The target is an MmcQ/YjbR family DNA-binding protein, and the binder is a 123-residue nanobody. The site spans helices, strands and loops, with a histidine, a methionine and a tryptophan among several charged side chains. Every structure and outcome here comes from computation, and none has been confirmed by experiment.

Target sequence: MTVDDFRRIALSLEGAEEGSHMGAVDFRVGGRIFATLASAREGYGNLMLTPEQQRDFVEEAPDLFLAIKGGWGRMGATHIRLAAVQEDVLAGALRAAWKTGLEKSKRSGQAKTKKKKPLHG

Starting nanobody: QVQLVESGGGVVQPGRSLRLSCAASGFTFDDGYIGWYRQAPGKQRELVASIFAAVDTTNYADSVKGRFTISRDNSKNTMYLQMNSLKPEDTAVYYCARDGLGLRDLYDAEIYWGQGTQVTVSS

Here is the predicted structure of the unmutated complex.
Amino acid sequence: MTVDDFRRIALSLEGAEEGSHMGAVDFRVGGRIFATLASAREGYGNLMLTPEQQRDFVEEAPDLFLAIKGGWGRMGATHIRLAAVQEDVLAGALRAAWKTGLEKSKRSGQAKTKKKKPLHG
Amino acid sequence: QVQLVESGGGVVQPGRSLRLSCAASGFTFDDGYIGWYRQAPGKQRELVASIFAAVDTTNYADSVKGRFTISRDNSKNTMYLQMNSLKPEDTAVYYCARDGLGLRDLYDAEIYWGQGTQVTVSS
């Protein structure tokens, strides 16, 4: 699959929109990023998965999926190897990320009324 | 707590060079998106250069390509912007930036900013 294939499939998901974050293309649902092309030059698409989804994908297909380094990877962000992946696998993985992003966007809308976001600095 | 402190700004003549530094506390520059933005008077803040640290991929605004270089020294927890061949159009407040993605969650694209350092390029 190509970067254009990744973009096409990501944007095919209901309510998905293309954006950018610090100069890299991203894809959002309900204002939440579910996928990015920040690692496209290295042959990866990036998926914003849960740690549980990441573990399952990496264990089932370690030749296609690997955890992103650092805090992104610890929170579930996962590279997918575009050159090796077939369309059905890519579409399934993007849908999993999109569904999680959609669920997070709905909870964030509710959480805004409670205002619990502790950041000191 | 997350803090970013820029330094190295100043007044220089066209064609000269400056090196900006950004010291971080409360997080590291070996992770996430890190970068430099600038804001000229009366204009919106714009991206100058960025690094996606996980794969060390850089991005530059077209107006600075070939003149500016973003880098980091993880042992000093410091990010740099080397600015060569400076032009009057580069006059702006320069901001160090780090995204919140991977610090708190993976869904909000919140950016943490420094206080800024002034760069003025004039004869």
């Amino acid at each position: 699959m190509t970067v254009d294939d990744f973009r096409r499939i990501a944007l095919s998901l209901e309510g998905a929109e293309e954006g950018s974050h610090m100069g890299a293309v991203d894809f959002r649902v309900g204002g939440r990023i579910f996928a990015t092309l920040a690692s496209a030059r290295e042959g990866y698409g990036n998926l914003m998965l849960t740690p549980e989804q990441q573990r399952d994908f990496v264990e089932e297909a370690p030749d296609l999926f690997l955890a992103i380094k650092g805090g992104w990877g610890r929170m579930g962000a996962t590279h997918i190897r575009l050159a090796a992946v077939q369309e059905d696998v890519l579409a399934g993985a993007l849908r999993a990320a999109w569904k999680t992003g959609l669920e997070k966007s709905k909870r964030s809308g509710q959480a805004k009324t409670k205002k619990k976001k502790p950041l000191h600095g | 707590q997350v803090q970013l402190v820029e330094s190295g700004g100043g007044v220089v003549q066209p064609g000269r060079s400056l090196r900006l530094s950004c010291a971080a506390s409360g997080f590291t520059f070996d992770d996430g998106y890190i970068g430099w933005y600038r804001q000229a008077p009366g204009k919106q803040r714009e991206l100058v250069a960025s690094i996606f640290a996980a794969v060390d991929t850089t991005n530059y605004a077209d107006s600075v390509k070939g003149r500016f270089t973003i880098s980091r020294d993880n042992s000093k927890n410091t990010m740099y912007l080397q600015m060569n061949s400076l032009k009057p159009e580069d006059t702006a407040v320069y901001y160090c930036a780090r995204d919140g993605l991977g610090l708190r969650d993976l869904y909000d694209a919140e950016i943490y900013w420094g206080q800024g350092t002034q760069v003025t390029v004039s004869s």

Numbering is sequential along each chain and follows no antibody scheme. At the start, binder Tyr33, Tyr37, Leu47 and Ile111 gather around target Met22, while binder Tyr33, Phe52, Leu101 and Leu106 lie against target Trp72. Each candidate is built on the running best and compared with it.

The first candidate is E110Y, at a CDR3 glutamate with no steady target contact. The predicted grip on the target tightens, and E110Y is carried forward. The tyrosine only grazes target His21, but binder Leu101 now reaches target Ile33, so the benefit may come indirectly from how the loop settles.

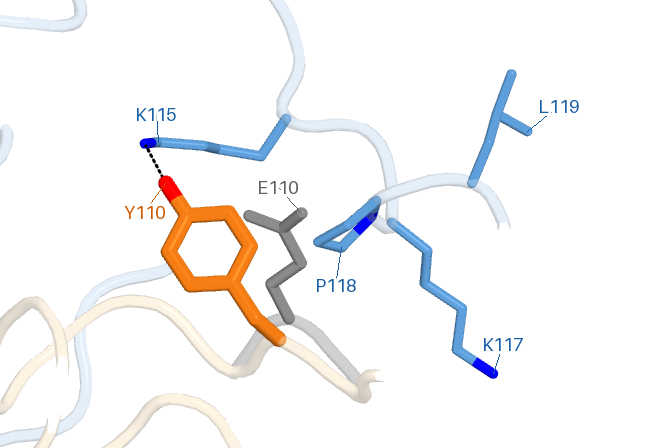
E110Y is shown with the old side chain in gray, the new one in orange, and target Lys115, Lys117, Pro118 and Leu119 in blue. In every panel, a dashed line is a polar contact in that particular model; the description keeps to bonds found in a majority of the models.

F52M replaces a CDR2 ring that rests on target Ala38 and Trp72. With methionine introduced, binding is predicted to weaken. The new side chain keeps Trp72 but misses Ala38, and binder Asn59 loses a hydrogen bond to target Arg41. A flexible chain probably fills this space less well than a flat ring.

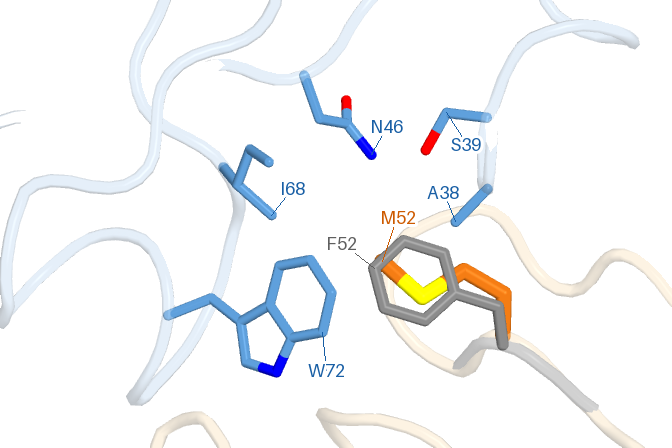
F52M is shown with target Ala38, Ser39, Asn46, Ile68 and Trp72.

D105I and L106Y come together in CDR3, where Asp105 brushes target Met75 and Leu106 nestles among target Met48, Trp72, Met75, Gly76 and Ala77. Predicted affinity diminishes versus the running best. Ile105 finds no steady partner, Tyr106 lies on target Arg32 instead, and binder Asp108 loses its salt bridge to that arginine. Leaving the hydrophobic patch is a plausible cost, though the two substitutions cannot be separated.

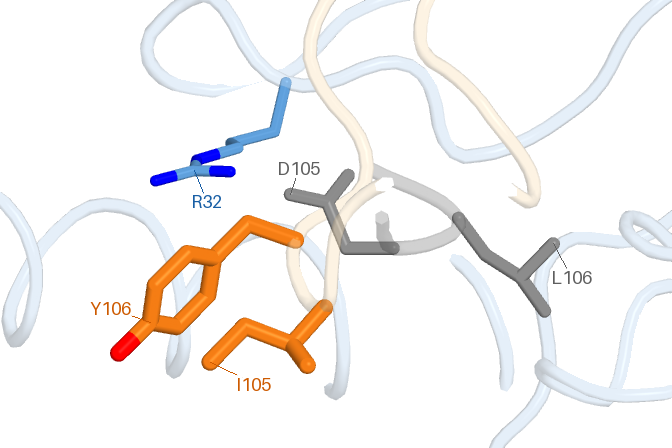
L106Y and D105I are shown with target Arg32, with the old binder laid onto the new pose.

The next candidate pairs T57S in CDR2 with A109G in CDR3. Thr57 leans on target Arg41, and Ala109 on target His21 and Ile33. Per the model, binding moves upward, and both substitutions join the running best. The smaller residues touch the target only lightly, but binder Asp31 gains a salt bridge to target Arg74, binder Ala54 meets target Lys69, and binder Asp99 switches its hydrogen bond from target His21 to Trp72. Trimming may let the loops seat differently, with neither substitution taking sole credit.

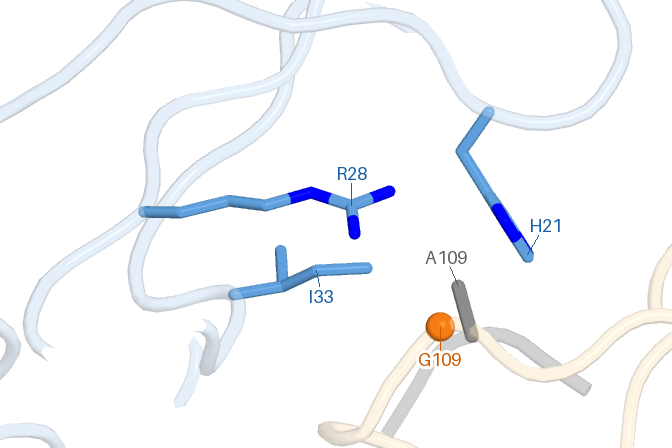
A109G is shown with target His21, Arg28 and Ile33.

A54Q and D105Q change the CDR2 alanine against target Lys69 and the CDR3 aspartate that now forms a salt bridge with target Arg32. The predicted outcome is a large loss. Gln54 adds contact with target Ile68 and a hydrogen bond to the Lys69 backbone, while Gln105 holds nothing steadily. Binder Asp108 takes over Arg32, but the bridge from binder Asp31 to target Arg74 goes. The disturbed charge pairing may outweigh the additions.

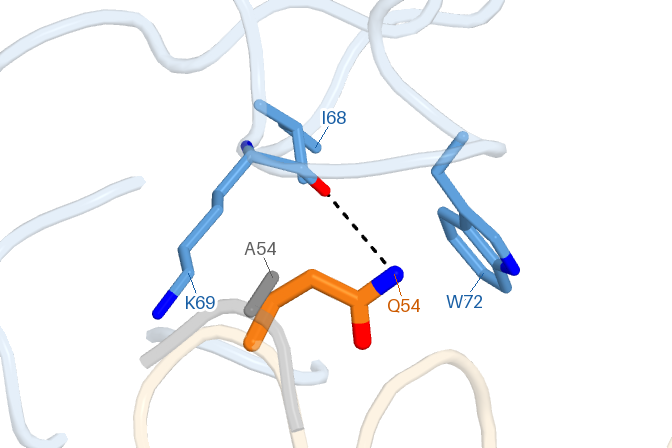
A54Q is shown with target Ile68, Lys69 and Trp72.

T58M and A97L alter a CDR2 residue whose backbone hydrogen bonds to target Arg41 and a CDR3 alanine touching target Met22. The modelled complex is strongly destabilized. Both contacts survive, but the pose shifts, and binder Asp99 and Leu101 let go of target Trp72. Extra bulk beside Met22 could be displacing the nanobody, although A97L is not tested alone.

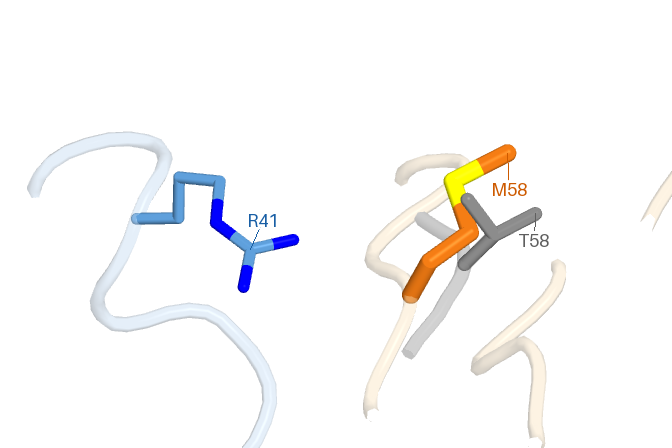
T58M is shown with target Arg41.

Y33R comes with Y110S. In CDR1, Tyr33 contacts target His21, Met22, Ala38 and Trp72, whereas Tyr110 only skims His21. The predicted grip loosens. Arg33 retains just Met22, adding a hydrogen bond to its backbone, and binder Tyr37 slips off that methionine. A charge may suit this largely nonpolar spot poorly, but Ser110, still at the fringe, also replaces a tyrosine that helped earlier.

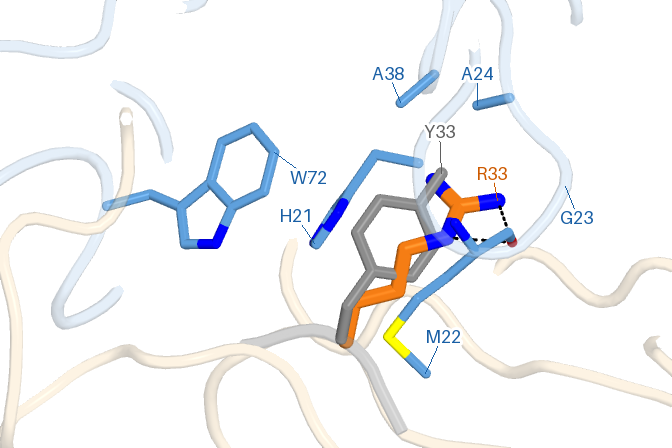
Y33R is shown with target His21, Met22, Ala38 and Trp72.

S50W replaces a CDR2 serine that hydrogen bonds to the backbone of target Met22. With tryptophan there, binding is expected to weaken sharply. The ring hardly engages Met22, and binder Asn59 loses its bond to the backbone of target Gly23. There is probably too little room for a large group so close to the target's main chain.

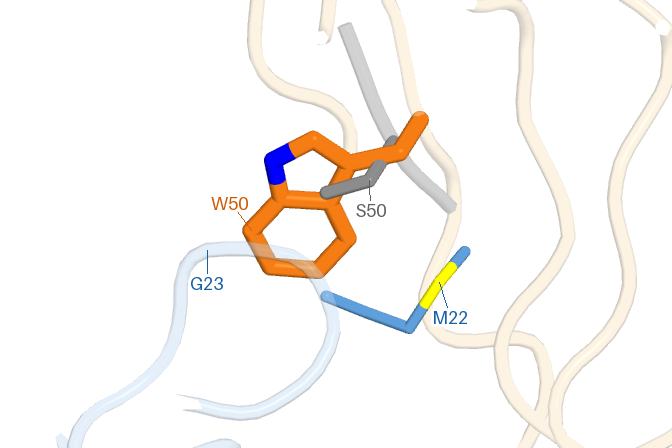
S50W is shown with target Met22 and Gly23.

G32W and D99Y change a CDR1 glycine in light contact with target Trp72 and the CDR3 aspartate hydrogen bonded to it. Predicted affinity falls far below the running best. The model cannot place this nanobody reliably, so there are no new contacts to interpret. Crowding by either added ring is a reasonable guess.

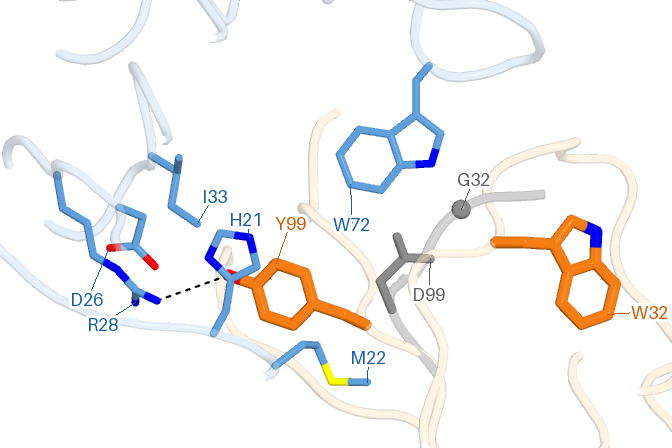
D99Y and G32W are shown with target His21, Met22, Asp26, Arg28, Ile33 and Trp72.

S50F puts a different ring in place of the serine bonded to the target's Met22 backbone. Per the model, binding moves steeply downward. No dependable pose emerges, and together with S50W this suggests a size limit at binder position 50.

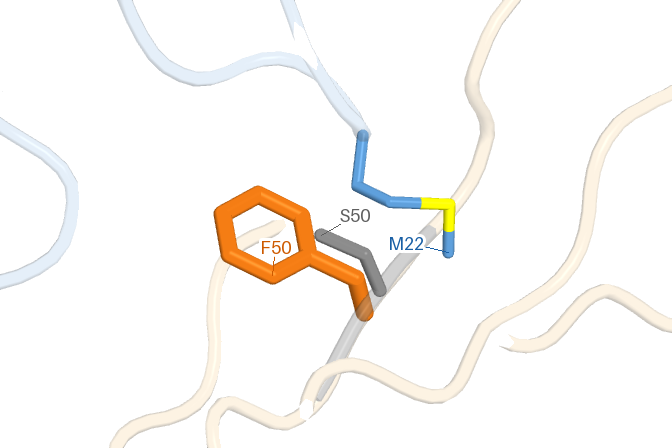
S50F is shown with target Met22.

F52T exchanges the ring on target Ala38 and Trp72 for a short, polar side chain. The computed outcome is a large loss. Thr52 makes no lasting contact, and binder Ala54 comes away from target Lys69. Threonine seems too short to reach the surface that phenylalanine covers.

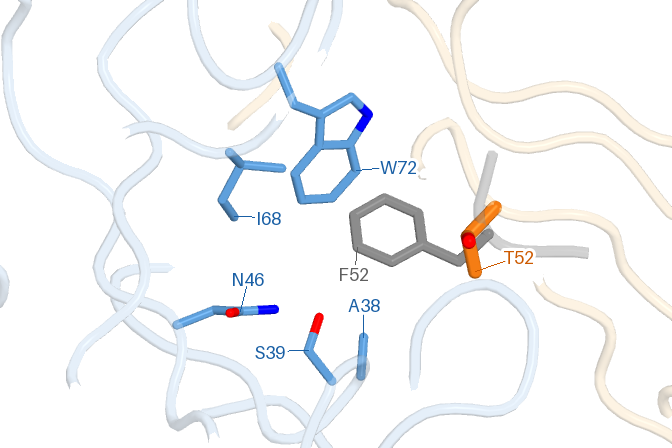
F52T is shown with target Ala38, Ser39, Asn46, Ile68 and Trp72.

G109Y adds a ring where glycine lightly touches target His21, Arg28 and Ile33. When it is modelled, the complex is destabilized. Tyr109 presses against all three and hydrogen bonds to Arg28, but the pose shifts, separating binder Asp31, Ala54 and Asp99 from target Arg74, Lys69 and Trp72, respectively. These are the very contacts that arrived with T57S and A109G, so a better local fit apparently costs more elsewhere.

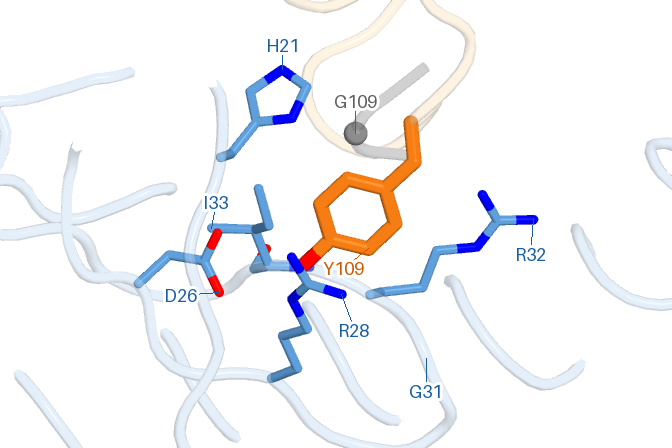
G109Y is shown with target His21, Arg28 and Ile33.

D31H is paired with L106M. In CDR1, Asp31 sits on target Gly70, hydrogen bonds to the Gly71 backbone and pairs with Arg74, while binder Leu106 touches target Trp72 and Met75. The predicted grip loosens greatly. No trustworthy pose remains to explain why. Losing the negative charge may contribute, but so may the methionine.

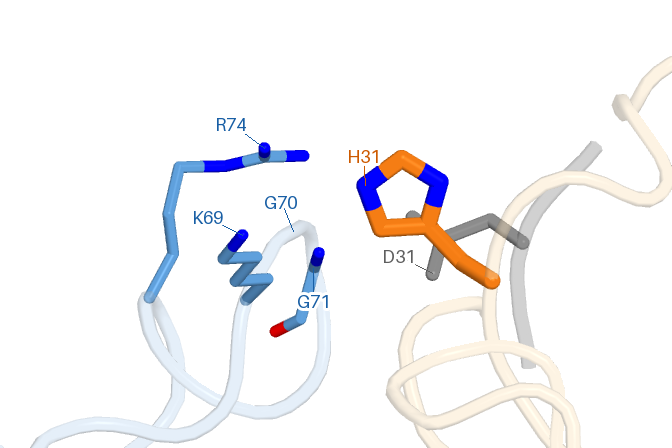
D31H is shown with target Lys69, Gly70, Gly71 and Arg74.

F52L swaps the ring against target Ala38 and Trp72 for a branched aliphatic side chain. With leucine introduced, binding is predicted to weaken severely. Like methionine, it holds on to Trp72 but no longer reaches Ala38. Hydrophobicity alone appears insufficient here without the size and shape of the ring.

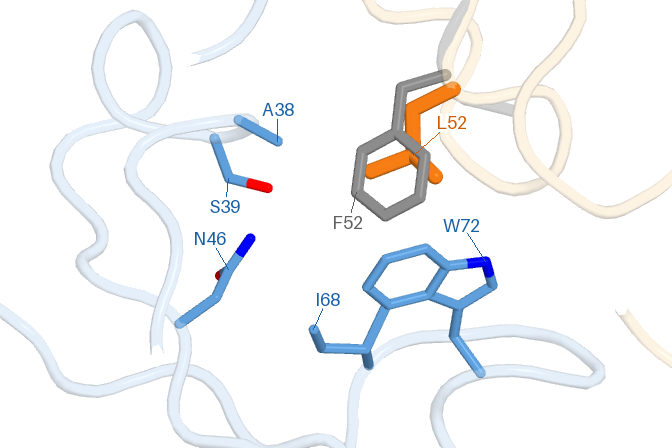
F52L is shown with target Ala38, Ser39, Asn46, Ile68 and Trp72.

D31I changes only the CDR1 aspartate that partners target Gly70, Gly71 and Arg74. Predicted affinity diminishes versus the running best. Ile31 merely brushes target Gly71 and Trp72. A hydrocarbon side chain can supply neither the hydrogen bond nor the salt bridge, which likely explains the decline.

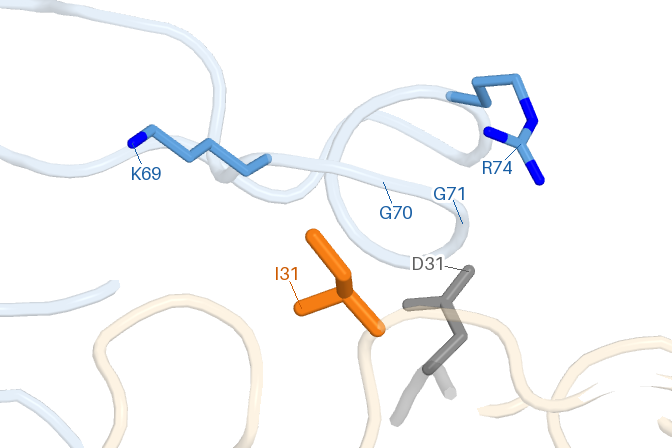
D31I is shown with target Lys69, Gly70, Gly71 and Arg74.

Y33I replaces the CDR1 tyrosine lying across target His21, Met22, Ala38 and Trp72. Per the model, binding moves upward, and Y33I is carried forward. The isoleucine keeps Met22 and Trp72, while binder Asp99 closes in on target His21 and Met22 and regains its hydrogen bond to the histidine. A smaller nonpolar side chain may make room for that aspartate, apparently outweighing the loss of binder Ser50's bond to the Met22 backbone and binder Leu101's contact with target Gly71.

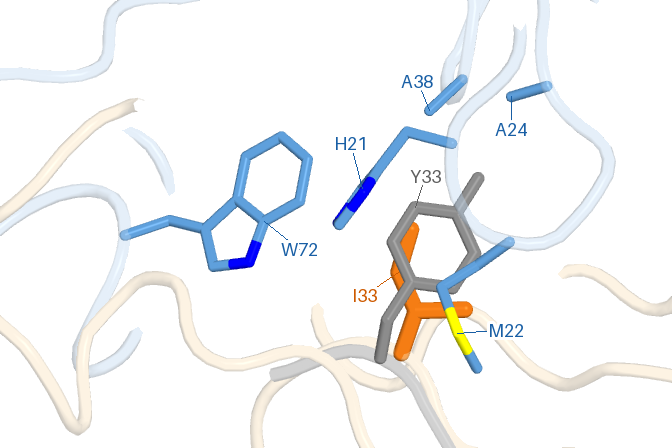
Y33I is shown with target His21, Met22, Ala24, Ala38 and Trp72.

R98Q removes the charge from a CDR3 residue that only grazes target Met22. The predicted outcome is a loss. Glutamine touches Met22 just as lightly, but neighboring Asp99 gives up its hydrogen bond to target His21 and its contact with Met22, even as binder Ser50 recovers its bond. The arginine may help by holding Asp99 in position.

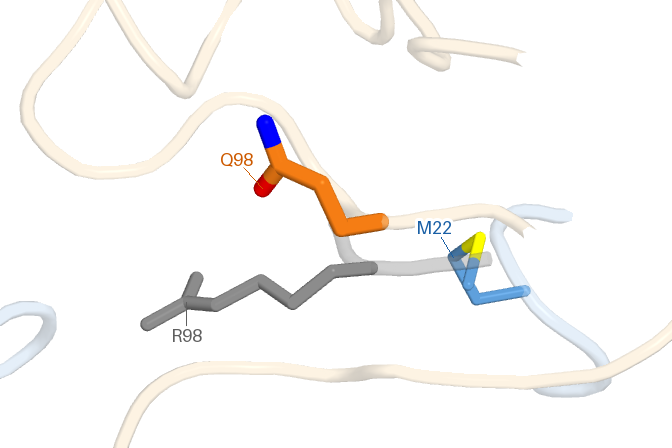
R98Q is shown with target Met22.

S57K replaces the CDR2 serine that now hydrogen bonds to target Glu42. The modelled complex is strongly destabilized. The lysine rests against Glu42 but brings its positive charge close to target Arg41, so repulsion and the missing hydrogen bond are the likely costs.

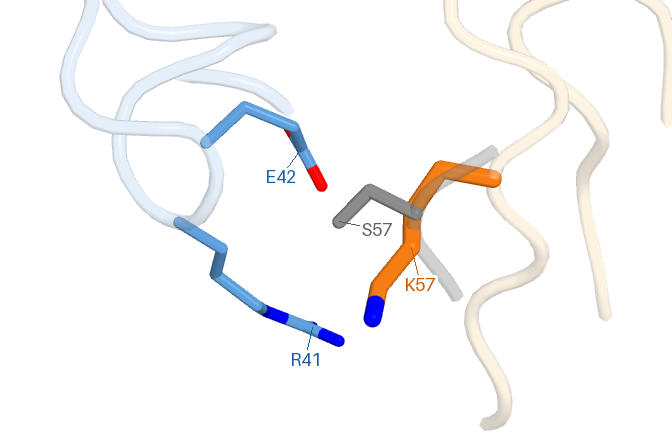
S57K is shown with target Arg41 and Glu42.

The best design overall carries Y33I, T57S, A109G and E110Y. It is predicted to bind far better than the starting nanobody, and its interface is modelled with confidence.

Final nanobody: QVQLVESGGGVVQPGRSLRLSCAASGFTFDDGIIGWYRQAPGKQRELVASIFAAVDSTNYADSVKGRFTISRDNSKNTMYLQMNSLKPEDTAVYYCARDGLGLRDLYDGYIYWGQGTQVTVSS

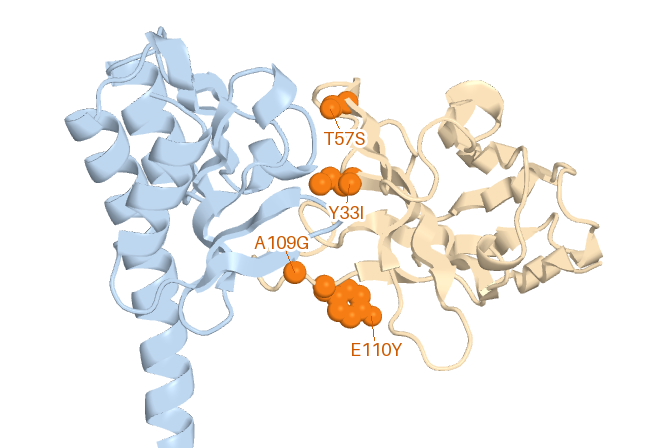
The whole final complex is shown with the target in pale blue, the binder in pale orange, and the side chains that differ from the start as orange spheres.

For this target, the predictions favor nonpolar cover for Met22 and Trp72. Binder Tyr37, Leu47 and Ile111 surround the methionine, binder Phe52 and Leu101 lie on the tryptophan, and binder Ile33 touches both. Position 52 does best with its aromatic ring, while position 33 prefers isoleucine to tyrosine. Polar contacts complete the fit: binder Asp31 pairs with target Arg74 and the Gly71 backbone, binder Asp99 bonds to target His21 and Trp72, and binder Ser57 to target Glu42. The backbones of binder Thr58 and Tyr107 add bonds to target Arg41 and Ile33, respectively.

The predictions also favor keeping binder positions 50 and 109 small, and retaining Arg98 and Tyr110 even though they hardly touch the target. They argue against removing the charge of Asp31, placing a lysine beside target Arg41, or adding bulk that wins local contacts while shifting the rest of the interface.